# Editing a nanobody against a Flavobacterium lipocalin

The target is a lipocalin family protein from Flavobacterium sp.

Target sequence: MKNIILLFFSFVLISSCSSTSEEVAVDQSEVGTWRLIEVLTDPGDGSGTFQPVVSSKTVTFETNGTVRCLGNLCNLSITSSPQTTGTYSRNTRSITTSNCNQLQLTYEITADELIINYPFIETCKSKYVRIQ

Starting nanobody, numbered sequentially along the chain: QVQLVESGGGLVQAGGSLRLSCAASGSIGLILWMGWYRQAPGKQRELVATITSRGSTNYADSVKGRFTISRDNAKNTVYLQMNSLKPEDTAVYYCRHVELDDDGPYYYWGQGTQVTVSS

Modelled complex:
Amino acid sequence: MKNIILLFFSFVLISSCSSTSEEVAVDQSEVGTWRLIEVLTDPGDGSGTFQPVVSSKTVTFETNGTVRCLGNLCNLSITSSPQTTGTYSRNTRSITTSNCNQLQLTYEITADELIINYPFIETCKSKYVRIQ
Amino acid sequence: QVQLVESGGGLVQAGGSLRLSCAASGSIGLILWMGWYRQAPGKQRELVATITSRGSTNYADSVKGRFTISRDNAKNTVYLQMNSLKPEDTAVYYCRHVELDDDGPYYYWGQGTQVTVSS
Repeated sequence: MKNIILLFFSFVLISSCSSTSEEVAVDQSEVGTWRLIEVLTDPGDGSGTFQPVVSSKTVTFETNGTVRCLGNLCNLSITSSPQTTGTYSRNTRSITTSNCNQLQLTYEITADELIINYPFIETCKSKYVRIQ
Repeated sequence: QVQLVESGGGLVQAGGSLRLSCAASGSIGLILWMGWYRQAPGKQRELVATITSRGSTNYADSVKGRFTISRDNAKNTVYLQMNSLKPEDTAVYYCRHVELDDDGPYYYWGQGTQVTVSS
């Protein structure tokens, strides 16, 4: 609640721009810190939708190729501990986790939203908003 | 930590109606969505209907217009109203809850309730 109020009053992230040049820059710049806002678990037919969560979980993409997560990078849990890590590849839009048997995730960036896709039998995705 | 119990199944003539209930008990977390699945003999389990935490619904094409999913949050219960039943609806019906807590998503199933539609 304490830090969520400050972040929730910043509507800049929700009103993200969509110009062609800005889309290319956002598409090429995953670097920064992102906070979890929604999760999707599909029921088996592609009809799943993102559902909102209240979470302090973050992922930070660093310029050195490291991903740091306050929370468990390997699943859709909403807690912001423990800290977990991985590495990412911009060329493949992928994250390799440092734990959980080197689970490989993919990600997409559209405007100010980051989607992480989990390679599970049922489709699972998490959605983050940029906070840095 | 969550147990799901289905009820309301039985034998009904074609054209008839049944209402299934699925009561959840235990340490119920944040519900992402709930649903009904069914499995006929010799077939794979298939999705019938879902309802999200915000009340949005989705249905398999084979049941649209005949089946209605709903929920009662005070009773931690999800329902499936089945109207205009056909012999092809004969199956074991399973309730599913998908919940999110501190360790990630949890997928719970009920034990199933038999629905038999006679011609």

All structures and binding changes are computed, not measured, and reflect how a model judges each variant's interface.

## Round 1: L30->R and P105->V

The binder's L30, in CDR1, grazes target V53, while P105, in CDR3, rests against target T41. The variant ranks far worse than the starting design, which remains the incumbent. The model cannot place it with confidence. A long, charged arginine may sit poorly beside a valine, but this pair alone cannot tell us which edit is responsible.

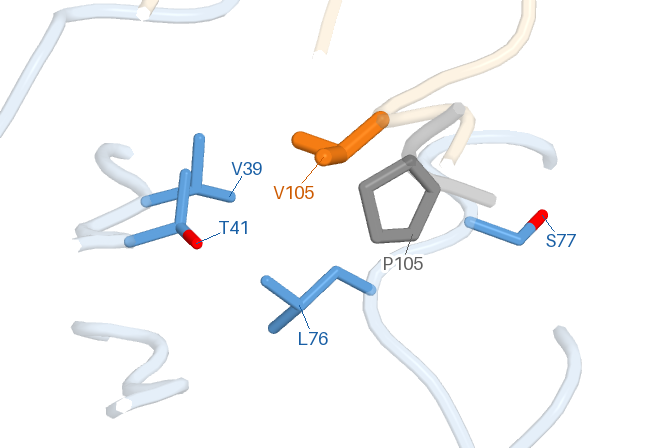
P105->V near target V39, T41 and L76, with the old side chain gray, the new one orange and target residues blue. In every panel, a dashed line is a polar contact in that particular model; the discussion ignores those that don't recur across predictions.

## Round 2: W33->S and D101->E

W33 in CDR1 hydrogen-bonds to target T41, including its backbone, and lies against P43. D101 in CDR3 only brushes target S77 and I78. Predicted binding falls sharply, and no reliable pose emerges. Shrinking a well-connected indole to a serine is the likelier cause, although the longer acid at 101 may contribute.

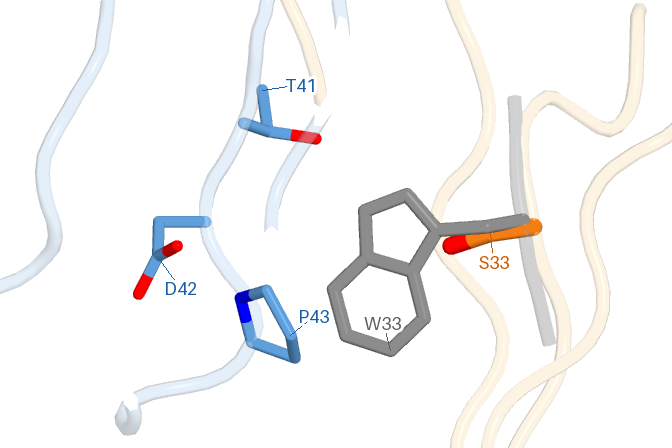
W33->S laid onto the incumbent's pose, beside target T41, D42 and P43.

## Round 3: T50->N

T50 in CDR2 is another binder residue in contact with target P43. This single edit ranks far worse, leaving the docking uncertain. A proline ring offers a nonpolar surface, which probably suits threonine's methyl group better than asparagine's amide.

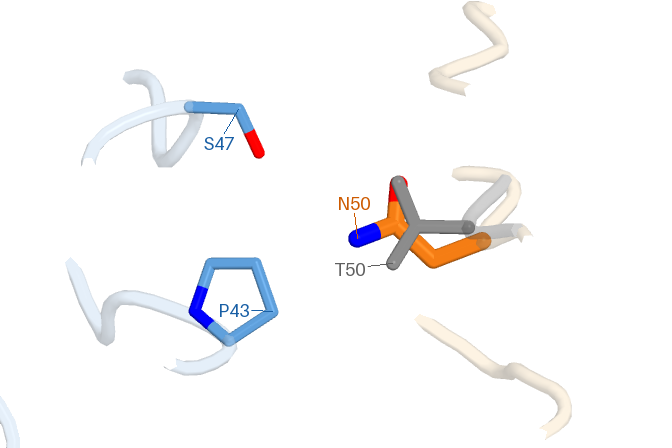
T50->N laid onto the incumbent's pose, near target P43 and S47.

## Round 4: L32->S and P105->L

The binder's L32, in CDR1, leans on target V39, and P105 on target T41. The pair is predicted to bind much worse and finds no convincing pose. Serine gives up hydrophobic surface and leucine may crowd T41, so either could be at fault.

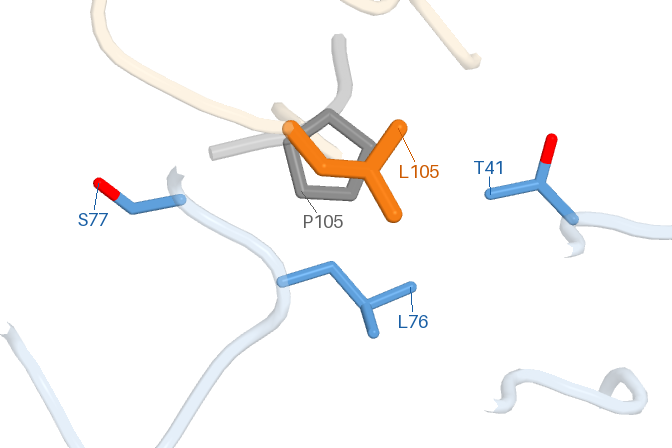
P105->L near target T41, L76 and S77.

## Round 5: L32->Y and R96->L

L32 contacts target V39, and R96, at the base of CDR3, forms a salt bridge with target E122. The variant falls far below the incumbent, with no dependable placement. Leucine cannot keep the charge pair, and tyrosine may be too bulky against V39; the two effects cannot be separated.

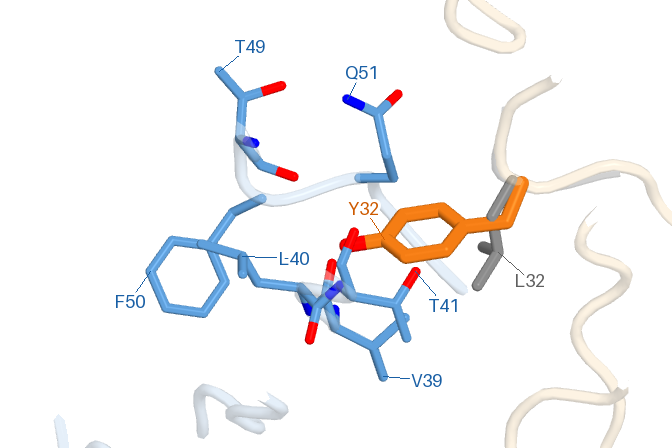
L32->Y laid onto the incumbent's pose, near target V39, T41 and Q51.

## Round 6: S53->E

The binder's S53, in CDR2, makes only glancing contact with target Q51. With glutamate here, the design ranks far worse, and the model loses confidence in the complex. So light a contact hardly explains the drop, though the extra charge may be unwelcome on a target surface that already carries acids such as E38.

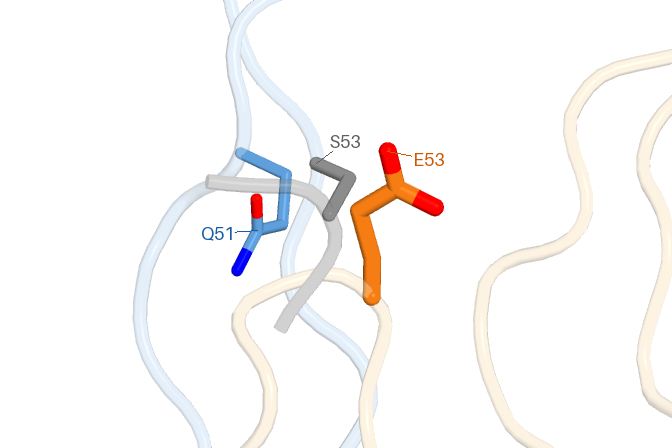
S53->E beside target Q51.

## Round 7: L100->I and P105->V

L100 in CDR3 sits on a hydrophobic patch formed by target V39, L76 and I78, and P105 touches target T41. This variant is predicted to bind better and becomes the incumbent, carrying both edits forward.

I100 keeps all of leucine's partners and adds target V53, while V105 touches both T41 and L76. Elsewhere, the binder's L30 settles onto V53, and D101 makes a backbone-to-backbone hydrogen bond with target I78, though D103 loses its backbone bond to target N75. The beta-branched side chains plausibly fit the patch more closely, but neither can take the credit alone. Since valine is tolerated at 105 here, suspicion for round 1 shifts toward L30->R.

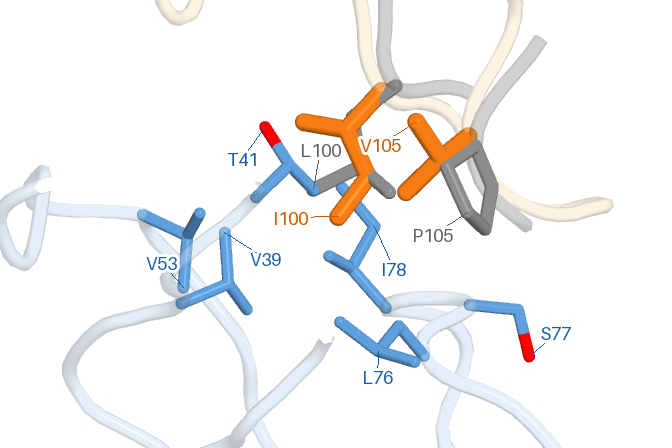
L100->I and P105->V among target V39, T41, V53, L76 and I78.

## Round 8: N58->A and D103->P

N58 in CDR2 hydrogen-bonds to target S47, and D103 in CDR3 now just skims target N75 and S77. The result ranks far worse than the incumbent and has no trustworthy pose. Alanine removes a hydrogen-bonding side chain and proline restricts the loop's backbone, either of which might account for it.

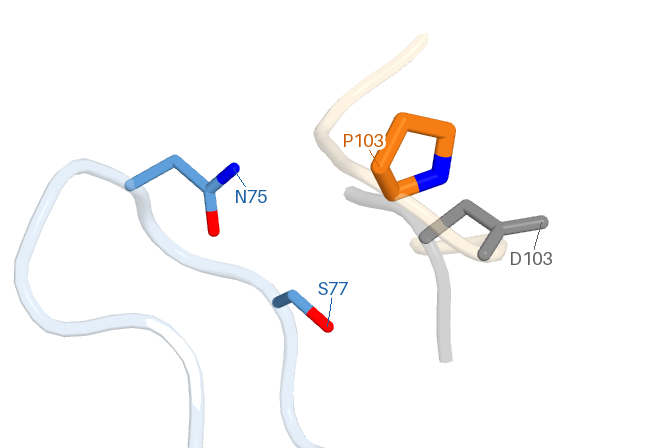
D103->P near target N75 and S77.

## Round 9: R96->I and V105->I

The binder's R96 pairs with target E122, while V105 lies against target T41 and L76. Predicted binding is much worse, with the nanobody's position unresolved. Both variants that remove R96 have fared badly, hinting that it matters, but each has a second edit, and the extra carbon at 105 could also be costly.

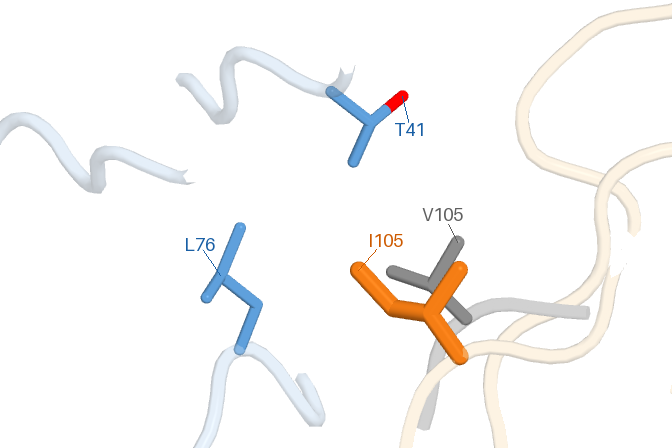
V105->I beside target T41 and L76.

## Round 10: S53->D

In the current incumbent, the binder's S53 hydrogen-bonds to target Q51. Aspartate ranks far worse and yields no credible complex. Both acids have now done poorly here as single edits, which suggests that negative charge, or anything larger than serine, fits badly next to Q51.

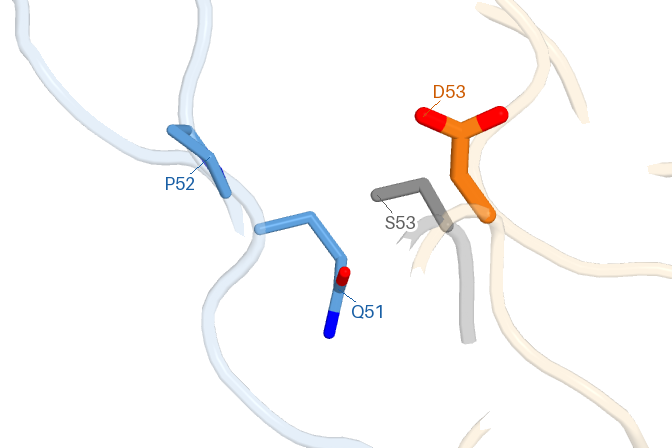
S53->D near target Q51 and P52.

## Round 11: I100->T

The binder's I100 nestles among target V39, V53, L76 and I78. The threonine variant is predicted to bind far worse, and its pose is uncertain. Threonine keeps the beta branch but is smaller and brings a hydroxyl into nonpolar surroundings. Since leucine and isoleucine both support a pose, hydrophobic bulk seems to be the basic requirement.

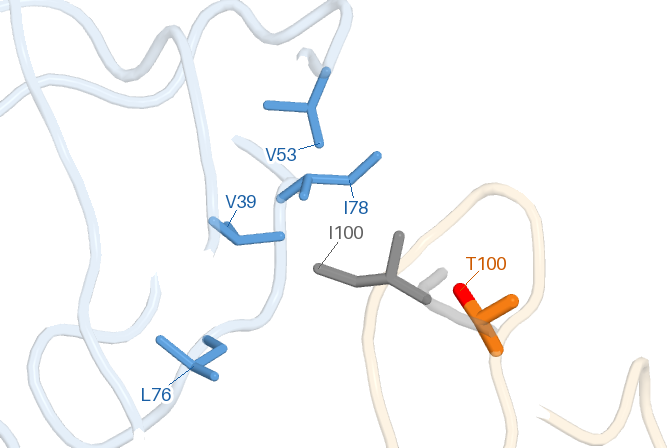
I100->T among target V39, V53, L76 and I78.

## Round 12: Y106->N

Y106 in CDR3 has no persistent contact with the target. The edit ranks better, and this variant takes over as the incumbent. N106 makes no lasting contact either, but the binder's R54, in CDR2, gains a salt bridge with target E38. The effect is presumably indirect, perhaps through the loop's shape; the contacts do not show how.

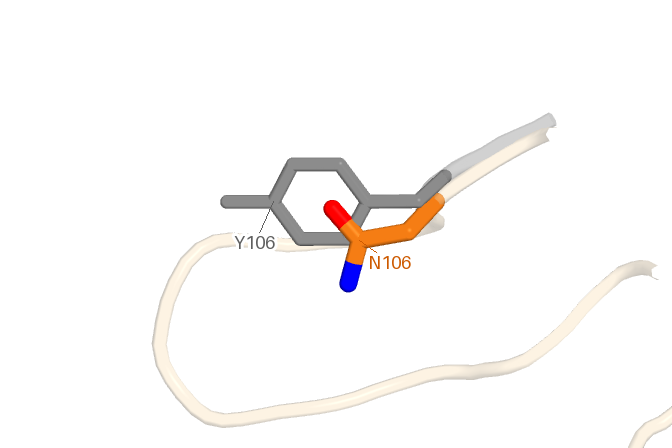
Y106->N, with no target residue close enough to be drawn.

## Round 13: W33->H

The binder's W33 hydrogen-bonds to target T41, backbone included, and covers P43. Histidine ranks far below the incumbent.

H33 still touches P43 and keeps a hydrogen bond to T41, but the bond to the backbone is gone. The losses spread: binder R54 parts from target E38, I100 leaves V53, and D101 loses its backbone bond with I78. The full indole appears to hold the nanobody in register for these other contacts, which also fits the serine result in round 2.

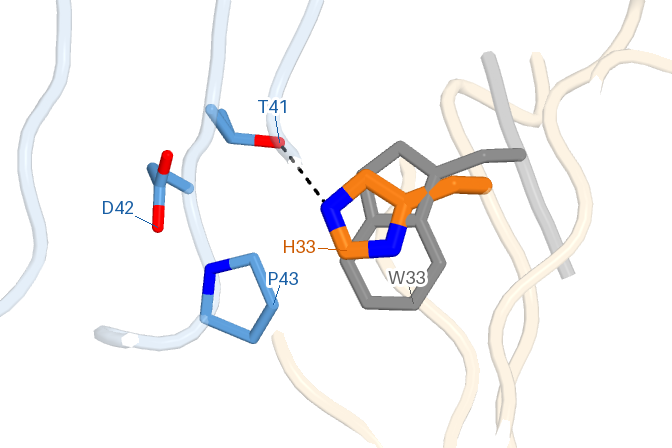
W33->H beside target T41, D42 and P43.

## Round 14: L30->I and E99->D

The binder's L30 rests on target V53, while E99 in CDR3 has no consistent partner on the target. The pair is predicted to bind better, and both edits pass into the new incumbent.

I30 reaches target V54 as well as V53, and D99 remains without a regular contact. Binder R54 adds a backbone hydrogen bond to target Q51, while L32 comes away from V39. Broader packing on the neighboring valines is an attractive explanation, but an indirect contribution from D99 cannot be excluded.

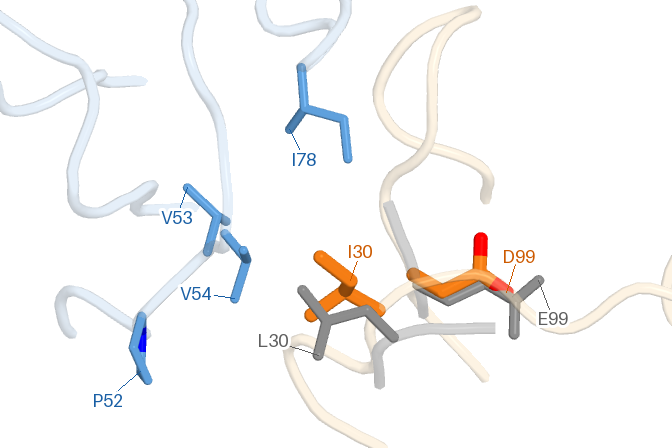
L30->I and E99->D, with target P52, V53, V54 and I78.

## Round 15: T52->K and V105->Y

T52 in CDR2 lies against target Q51, and V105 against target T41. This variant ranks far worse, and the model cannot settle on a pose. Both edits put long or bulky side chains where compact ones sit, so crowding is plausible at either site.

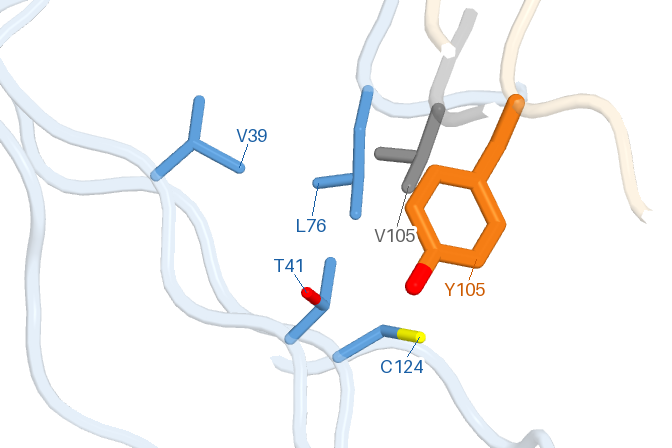
V105->Y near target V39, T41, L76 and C124.

## The final design

The best design overall is the incumbent from round 14, carrying L30->I, E99->D, L100->I, P105->V and Y106->N. It ranks far better than the start, and its predicted interface is confident.

Final sequence: QVQLVESGGGLVQAGGSLRLSCAASGSIGIILWMGWYRQAPGKQRELVATITSRGSTNYADSVKGRFTISRDNAKNTVYLQMNSLKPEDTAVYYCRHVDIDDDGVNYYWGQGTQVTVSS

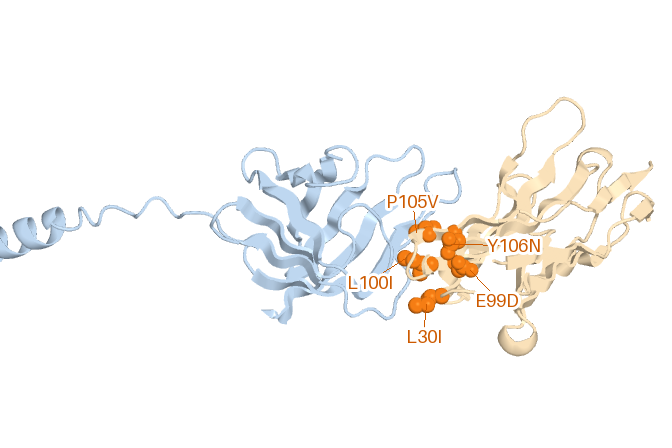
The final complex, with the target pale blue, the binder pale orange and side chains that differ from the start as orange spheres.

## What this target wants

The predictions favor aliphatic side chains on the target's hydrophobic surface: binder I100 against V39, V53, L76 and I78, and I30 against V53 and V54. Polar threonine at 100 is strongly disfavored. Compact V105 sits on target T41; larger residues there fare badly, though always alongside another edit.

Around target T41 and P43, the model prefers tryptophan at binder position 33 and threonine at 50, with histidine and asparagine, respectively, poor substitutes. Framework Y37 bonds to the P43 backbone and L47 lies on P43 and D45, but neither is varied.

In CDR2, the predictions favor a small, neutral S53 bonding to target Q51, and reject both acids. Around it, binder T52 touches Q51, R54 pairs with E38, and N58 bonds to D45 and S47. In CDR3, D101 makes a backbone bond with target I78, D102 touches T79, and asparagine is preferred to tyrosine at 106 without any steady contact. Replacing binder L32 or R96 looks risky, although that evidence comes only from paired edits and neither is among the final design's main contacts.